Student: The target is translation initiation factor IF-3 from Chitinophagaceae, possibly one domain of it, and the binder is a 76-residue minibinder.
Target sequence: MTAPQNPGGGFSRPPGNNPRPPFSGPRRDGFRGKLPPRKEPEHRINNLIRSPQVRLVGDNVEVGIYSIQEAIRLSQEQGLDLVEISPNVDPPVCKIIDYNKFLYDKKKKEKEKKRKNF
Starting binder: SPGEEDEEDEREIRILRSIISNLRNMEASLKSAISELKRDGSSRAQVIIEIIYTIIAYIAIMIFELRFELDVLEAP

Computed backbone of the complex, before any changes:
């Protein structure tokens, strides 16, 4: 053997197996029917809202049509989020709420409705 | 009993879905009316259009709140 060095000698192939075909069935390994990064928020909020104008509703605003910049400013003054609740209307309808609290409350109620039996 | 609570949840789910479907149908009808009124162009038509937009905003609020309850019931 005259090759003094086997630079790849201890190196096997990279991680080999692609674990899944694309339409593979419901296996449970990281893939239980949903993809891990599919959590685009259920609603567009703040800078993700694409319309240049919105219709604000709710008890903490004067109901009406606002530019997106003004609507975001109003939400920041209250320390809340501008949330697009109806994108299919022109202009889209938005509320100013604490979106993290909204999601937390929903998840909490989901757990309570599942009835923690035991 | 667990079976009876699942049946009650399924009934509530059907009711909420029906209400949301009706609200979306009303929204669609109101949008169609806006389209007709925009072709009219009169100042009276514009006043009615603004009233309709207000009604649509309330429909949006109702759907948003009902969707929350439906998502809770449909959670696995």
């Amino acid at each position: 053997m005259t090759a003094p060095q086997n630079p790849g000698g201890g190196f096997s192939r990279p991680p080999g197996n692609n674990p899944r075909p694309p339409f593979s069935g419901p296996r449970r390994d990281g893939f239980r029917g949903k993809l891990p990064p599919r959590k685009e928020p259920e609603h567009r909020i703040n800078n993700l809202i694409r319309s240049p104008q919105v219709r604000l509703v709710g008890d903490n605003v004067e109901v009406g049509i606002y530019s997106i910049q003004e609507a975001i400013r109003l939400s920041q003054e209250q320390g809340l989020d501008l949330v697009e609740i109806s994108p299919n209307v022109d202009p889209p309808v938005c509320k100013i709420i604490d979106y993290n609290k909204f999601l937390y409350d929903k998840k909490k109620k989901e757990k309570e409705k599942k009835r923690k039996n035991f | 009993s667990p079976g009876e609570e699942d049946e009650e949840d399924e009934r509530e789910i059907r009711i909420l879905r029906s209400i949301i479907s009706n609200l979306r149908n009303m929204e669609a009808s109101l949008k169609s009316a806006i389209s007709e009124l925009k072709r009219d162009g009169s100042s009276r038509a514009q006043v009615i259009i603004e009233i309709i937009y207000t009604i649509i905003a309330y429909i949006a609020i109702m759907i948003f709140e009902l969707r929350f309850e439906l998502d809770v019931l449909e959670a696995p």
How does the starting design sit, and how do we know?

Tutor: Everything here is computed: the structures are models, and each verdict on binding comes from a predicted interface score, not an experiment. In the model, the binder's helix 2 does most of the touching. Its Tyr53, Ile56, Ala57, Ala60 and Ile61 lie along target strands and a loop, near Arg55, Val57, Val89 and Val93. Further along, Phe64 sits among the target's His43, Ile85, Lys95 and Phe102. Then Phe68, Asp71 and Val72 run beside a lysine-rich target helix containing Lys106 and Lys109. From helix 1, Lys31 reaches the target's Asn88 and Val89. The C-terminal Ala75 and Pro76 meet Glu110 and Lys114.

Student: The first edit is Glu5→Leu, in helix 1. How does it do?

Tutor: The variant scores level with the starting design, which stays the running best. Glu5 has no steady target contact, and neither does Leu5. Swapping a charge for a greasy side chain probably matters little to the interface when the residue doesn't touch it.

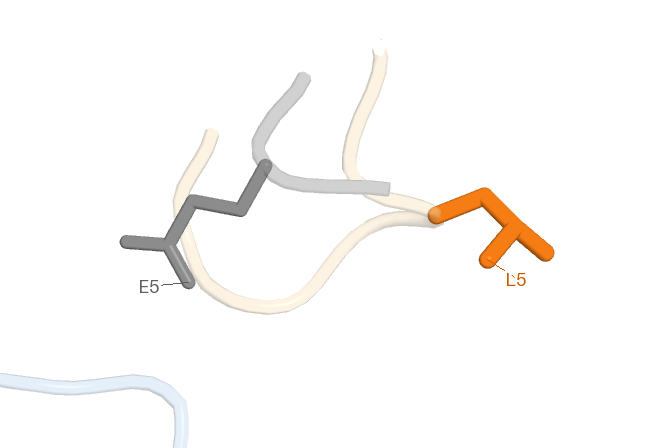
Glu5→Leu, with the old side chain in gray and the new one in orange, the old binder laid onto the new pose; no target residue (these would be blue) is close enough to be drawn. Dashes in these pictures mark polar contacts in a single prediction; the description keeps to bonds found in a majority of the models.

Student: Next is Asp71→Tyr, near the end of helix 2.

Tutor: Predicted affinity falls sharply, and the edit is dropped. Asp71 packs against the target's Lys106 and forms a salt bridge with it. With Tyr71 the model no longer settles on a trustworthy docked pose, so there are no new contacts to read. A likely reason is that tyrosine has no negative charge to pair with the lysine.

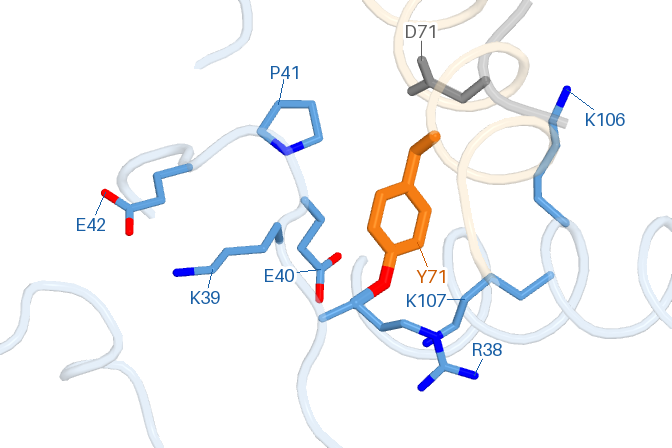
Asp71→Tyr, shown near the target's Glu40, Lys106 and Lys107.

Student: Now a pair in helix 2: Phe64→Leu + Asp71→Glu.

Tutor: This variant is predicted to bind far more weakly than the running best, which is unchanged. Phe64 packs against His43, Ile85, Lys95 and Phe102 of the target, and Asp71 pairs with Lys106. Neither replacement has a reliable pose to inspect. Leucine is smaller and not aromatic, while glutamate keeps the charge, so the Phe64 edit is the likelier culprit, but this variant can't separate the two.

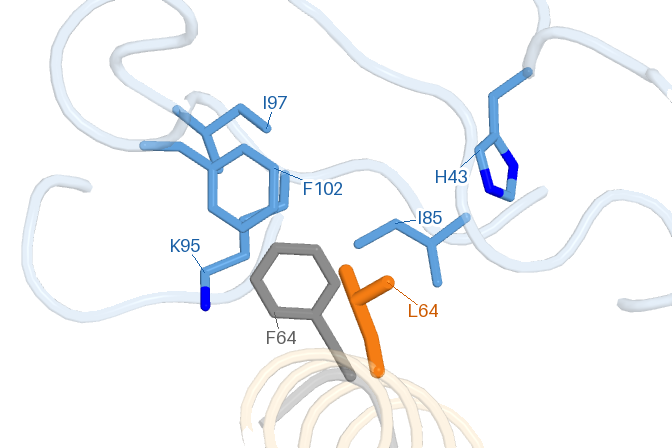
Phe64→Leu, shown with the target's His43, Ile85, Lys95, Ile97 and Phe102.

Student: What about Ala33→Ser, in helix 1?

Tutor: Predicted binding holds steady, and the running best stays put. Neither Ala33 nor Ser33 makes a steady target contact. Elsewhere, the binder's Glu27 gains a hydrogen bond to Ser86 and Phe64 also packs on Ile97, yet the score hardly moves. A small polar group away from the target probably has little to act on.

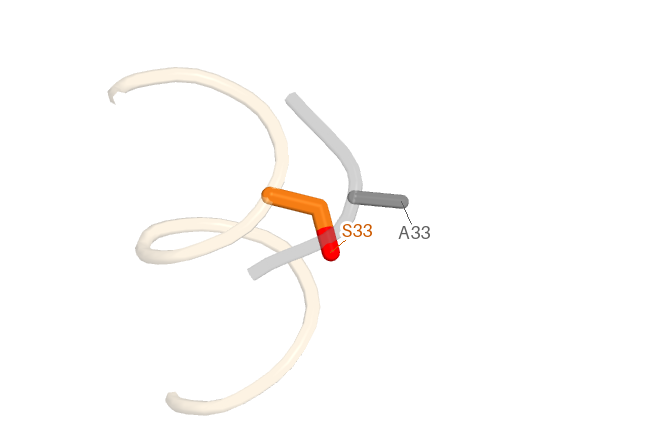
Ala33→Ser, with no target residue close enough to be drawn.

Student: Then Ala75→Asn, in the C-terminal loop.

Tutor: It scores below the running best and isn't carried forward. Ala75 packs on the target's Glu110, whereas Asn75 only grazes it. The lost packing fits the drop; perhaps a bulkier, polar side chain sits less comfortably there.

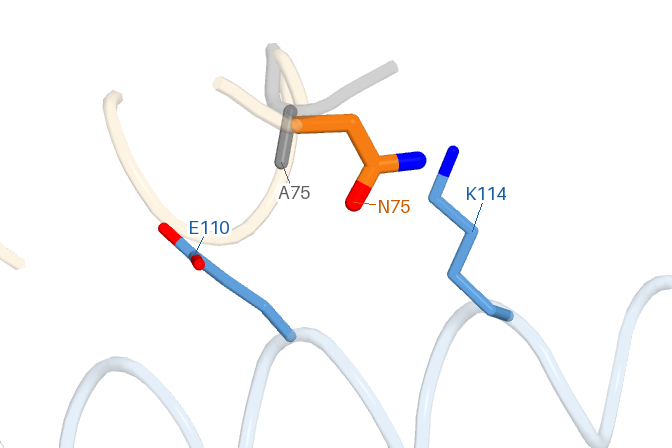
Ala75→Asn, shown beside the target's Glu110 and Lys114.

Student: Another helix 2 pair: Phe64→Tyr + Glu69→Arg.

Tutor: The pair is predicted to diminish binding severely, so the running best remains as it was. Phe64 has its packing among His43, Ile85, Lys95 and Phe102, while Glu69 has no steady contact. The variant gives no dependable pose. Tyrosine brings a polar hydroxyl to a largely greasy site, and arginine brings positive charge near a lysine-rich helix. Either could hurt, and the pair leaves that open.

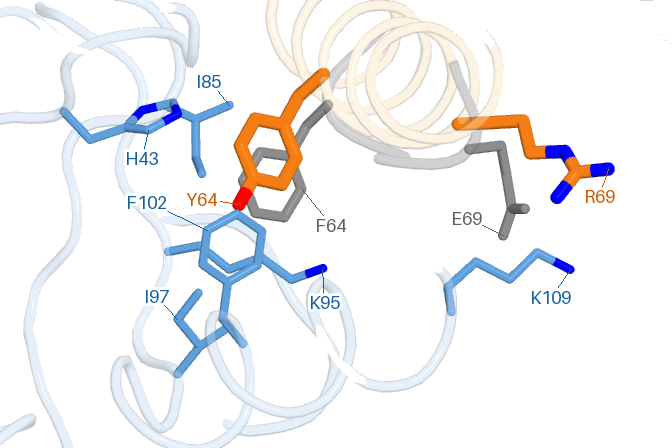
Phe64→Tyr + Glu69→Arg, shown with the target's His43, Ile85, Lys95, Ile97, Phe102 and Lys109.

Student: Now two edits in helix 1: Glu5→Met + Lys31→Gln.

Tutor: This variant is predicted to bind more tightly and becomes the running best, with both edits kept. Met5, like Glu5, has no steady target contact. Lys31 packs on Val89 and its side chain hydrogen-bonds to the backbone of Asn88. Gln31 packs on Val89 and Asp90, and hydrogen-bonds to Asp90's backbone instead. Nearby, Glu27 gains contacts with Ser86 and Val89, and Tyr53 with Pro91. Position 31 is the likelier source, since only it touches the target, but the edits weren't tested apart.

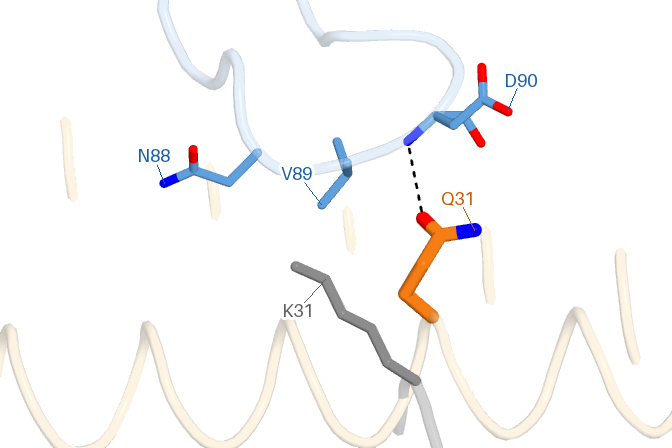
Lys31→Gln, shown with the target's Asn88, Val89 and Asp90.

Student: On that background, Ala57→Asp, mid helix 2.

Tutor: Predicted affinity rises again, and Asp57 joins the running best. Ala57 only brushes Arg55, Val57 and Val93 on the target. Asp57 packs on Arg55 and Val57 and forms a salt bridge with Arg55, though Tyr53 loses its contact with Pro91. The gain probably reflects opposite charges meeting: a negative side chain now faces the target's arginine.

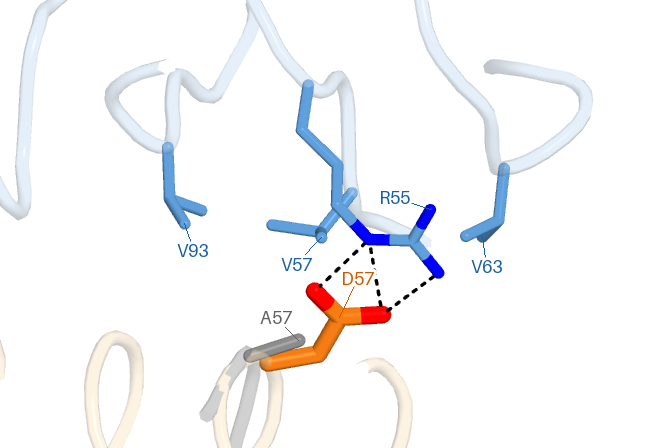
Ala57→Asp, shown near the target's Arg55, Val57, Val63 and Val93.

Student: Next, Thr54→Asp + Glu69→Leu, both in helix 2.

Tutor: No real change is predicted, and neither edit is kept. Thr54 makes only slight contact with Arg55, and Asp54 forms a salt bridge with it. Glu69 lightly touches Lys109, and Leu69 loses that. A gain at one position may be offsetting a loss at the other, or Arg55, already paired with Asp57, may have little more to offer.

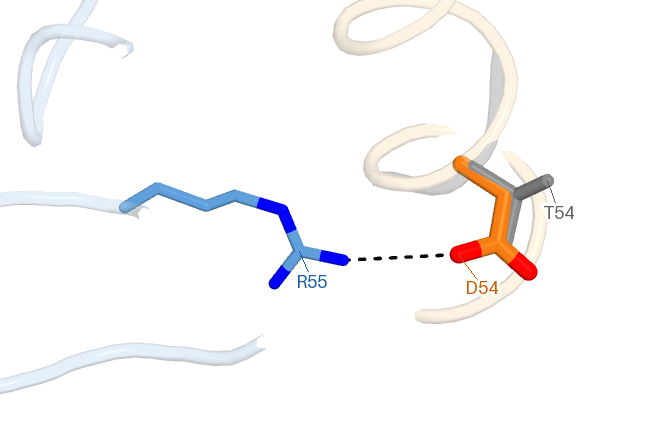
Thr54→Asp, shown beside the target's Arg55.

Student: Here is Phe64→Tyr by itself.

Tutor: Predicted binding collapses, and the running best stands. Phe64 now packs against His43, Ile85, Ile97 and Phe102. With Tyr64 there is again no pose worth trusting. The two side chains differ by one hydroxyl, so the likely problem is a polar group placed where the surroundings are mostly hydrophobic. This time no second edit shares the blame.

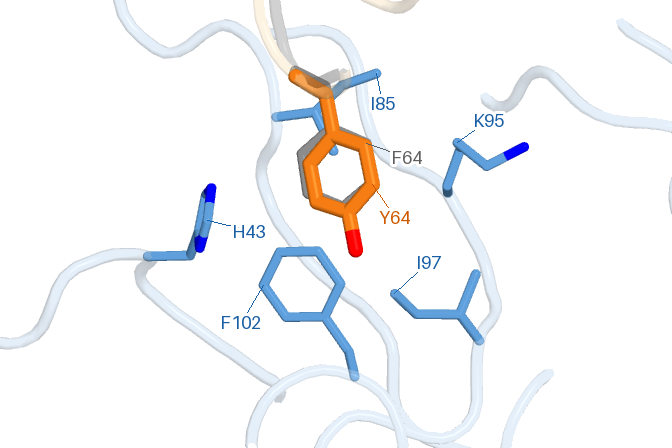
Phe64→Tyr, the variant laid onto the earlier design's pose, with the target's His43, Ile85, Lys95, Ile97 and Phe102.

Student: And Asp57→Tyr + Ala60→Asp, still in helix 2?

Tutor: The variant scores far below the running best and is set aside. Asp57 has its salt bridge with Arg55, and Ala60 packs on the target's Ile85 and Val93. Once both change, the predicted pose can't be relied on. Tyr57 gives up the charge and Asp60 puts one beside hydrophobic residues; either might be to blame, and nothing here isolates them.

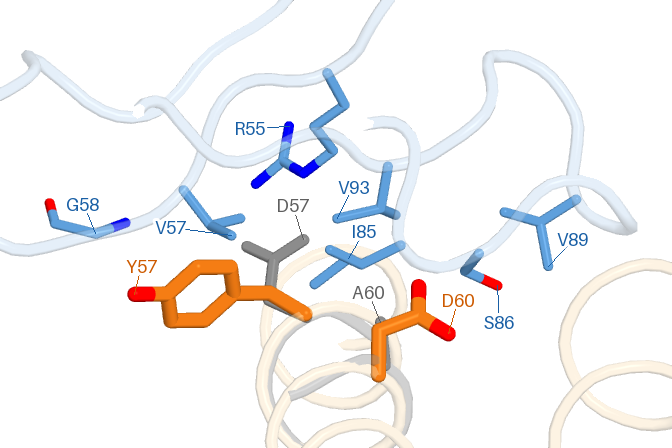
Asp57→Tyr + Ala60→Asp, the variant laid onto the earlier design's pose, with the target's Arg55, Val57, Ile85, Val89 and Val93.

Student: Now Tyr53→Arg, at the start of the helix 2 contact surface.

Tutor: It is predicted to boost binding, so Arg53 is kept in the new running best. Tyr53 packs on the target's Arg55. Arg53 packs on Arg55 and Ile65, despite placing like charges close together. Elsewhere, the binder's Glu50 gains a salt bridge with Arg55, and Asp9 gains one with Lys113. The acids at 50 and 57 may soften the repulsion, but the contacts explain the gain only in part.

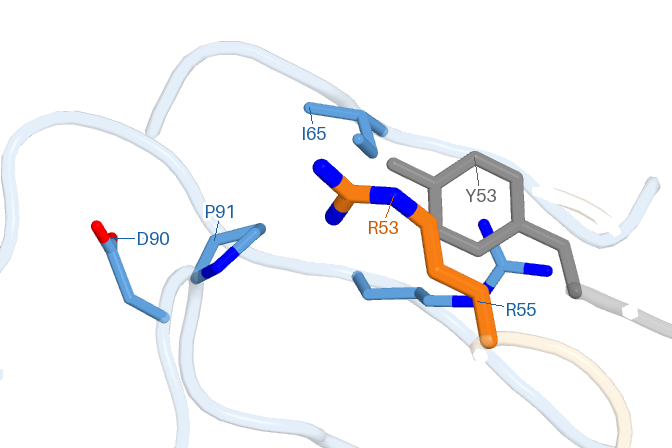
Tyr53→Arg, shown with the target's Arg55, Ile65, Asp90 and Pro91.

Student: Next, Ile13→Lys in helix 1 + Phe68→Ala in helix 2.

Tutor: The prediction is about even, and the running best is unchanged. Residue 13 has no steady target contact with either side chain. Phe68 packs on Phe102, Asp105, Lys106 and Lys109; the much smaller Ala68 keeps only Phe102. Phe64 also loses Lys95, and Leu73 loses Lys113. So much lost packing might be expected to cost something, and the contacts don't show why it doesn't.

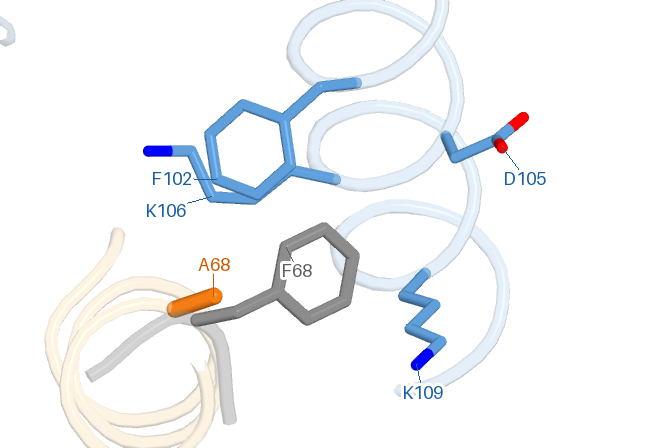
Phe68→Ala, shown with the target's Phe102, Asp105, Lys106 and Lys109.

Student: Then Pro76→Gln, the last residue.

Tutor: Predicted affinity barely shifts, so Pro76 stays. Its backbone hydrogen-bonds to the target's Lys114. Gln76 instead packs on Lys113 and hydrogen-bonds to Asn117, while Glu69 loses a salt bridge with Lys109 and Leu73 its packing on Lys113. Polar glutamine finds new partners, and the trade probably comes out roughly even.

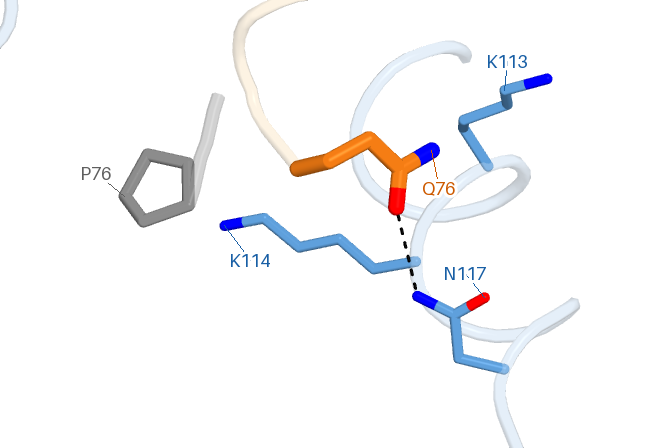
Pro76→Gln, shown with the target's Lys113, Lys114 and Asn117.

Student: What of Gln31→Met + Asp71→Glu, one in each helix?

Tutor: It lands level with the running best, and neither edit is adopted. Met31 still packs on Val89 and Asp90 but loses the hydrogen bond to Asp90's backbone. Glu71 keeps the salt bridge with Lys106 without the packing. Several contacts shift elsewhere, including the loss of Glu50's salt bridge with Arg55. The preserved negative charge at 71 probably helps this variant hold its pose.

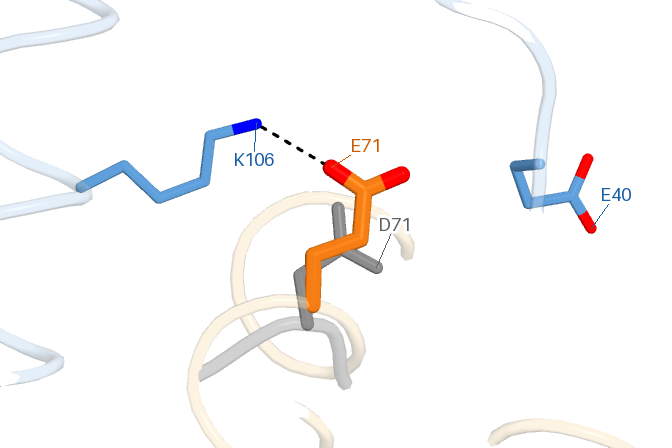
Asp71→Glu, shown with the target's Glu40 and Lys106.

Student: Ala60→Val, then, alone in helix 2.

Tutor: This one is predicted to bind more weakly, and Ala60 is retained. Ala60 packs on Ile85 and Val93; Val60 touches both and Ser86 too. Yet Gln31 loses Asp90, Glu50 loses its salt bridge with Arg55, and Arg53 loses Ile65. Perhaps the larger side chain crowds a tight spot and disturbs its neighbors.

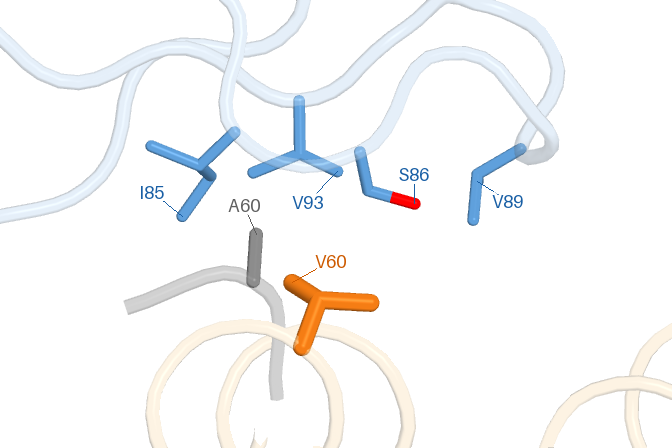
Ala60→Val, shown with the target's Ile85, Ser86, Val89 and Val93.

Student: Leu73→Trp, near the end of helix 2?

Tutor: Little difference is predicted, and Leu73 remains. Leu73 packs on the target's Lys113, while Trp73 meets it through a backbone hydrogen bond. Val72 and Ala75 gain similar backbone bonds, but the salt bridges from Asp9 to Lys113 and Glu50 to Arg55 disappear. These gains and losses may roughly cancel; the large aromatic ring earns no packing of its own.

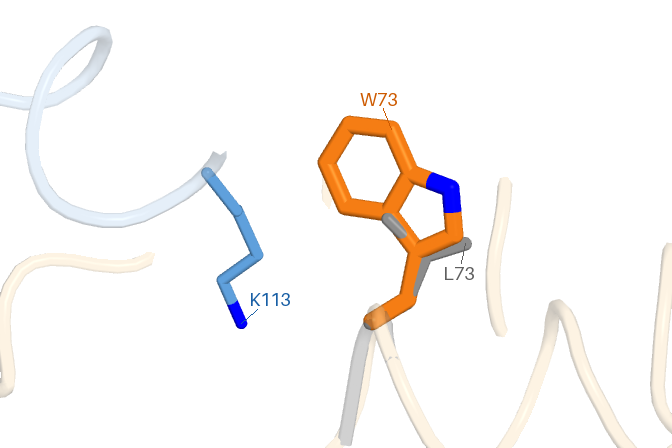
Leu73→Trp, shown beside the target's Lys113.

Student: Now Phe64→Glu.

Tutor: Predicted affinity drops steeply, and the edit is rejected. Phe64 packs on His43, Ile85, Lys95, Ile97 and Phe102. Glu64 leaves no credible pose to examine. Lys95 is nearby, but a charged side chain probably can't replace an aromatic one among so many hydrophobic neighbors.

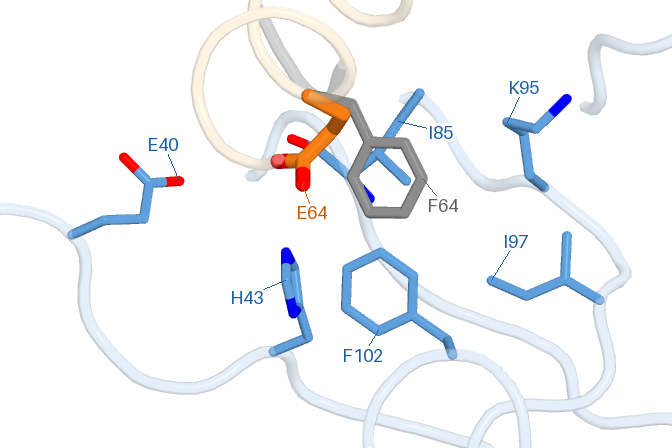
Phe64→Glu, the variant laid onto the earlier design's pose, with the target's Glu40, His43, Ile85, Lys95, Ile97 and Phe102.

Student: And Arg67→Glu, also in helix 2?

Tutor: The score stays about where it was, and the running best is kept. Arg67 packs on the target's Glu40; Glu67 has no steady contact. Like charges would explain Glu67 losing that partner, and the contact itself probably contributes little.

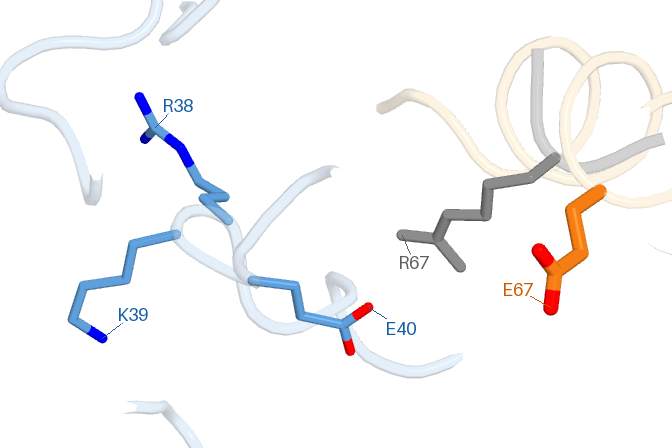
Arg67→Glu, shown with the target's Arg38, Lys39 and Glu40.

Student: Which design comes out on top overall?

Tutor: The one carrying Glu5→Met + Lys31→Gln + Ala57→Asp + Tyr53→Arg. It is predicted to bind far more tightly than the starting design, with a confidently modelled interface. Whether it binds in reality is unknown.
Final binder: SPGEMDEEDEREIRILRSIISNLRNMEASLQSAISELKRDGSSRAQVIIEIIRTIIDYIAIMIFELRFELDVLEAP

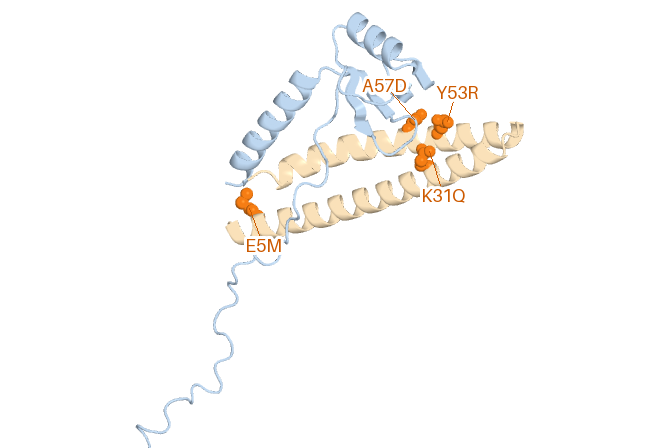
The whole final complex, with the target in pale blue, the binder in pale orange, and the side chains that differ from the start as orange spheres.

Student: So what does this target want from a binder?

Tutor: The predictions favor a helix with a greasy center and acids on either side. At 64, keep phenylalanine: tyrosine and glutamate each fail alone, and leucine fails alongside another edit. At 60, stay small, since valine is predicted to weaken binding; aspartate was tried only within a failing pair. At 57, aspartate suits the target's Arg55 better than alanine does.

At 71, keep a negative charge for Lys106. Aspartate works, glutamate holds level when paired with Gln31→Met, and tyrosine fails. At 53, arginine beats tyrosine, perhaps because acids sit nearby, so don't read that as a general welcome for positive charge. At 31, glutamine looks good beside Val89 and Asp90, though its gain came together with Glu5→Met, and methionine held level in another pair.

At 75, alanine is favored over asparagine. Positions 67, 73 and 76 tolerate the single changes tried, and 68 seems forgiving, though it was tested only in a pair. Above all, avoid putting polar or charged groups at 64, or giving up the acid at 71.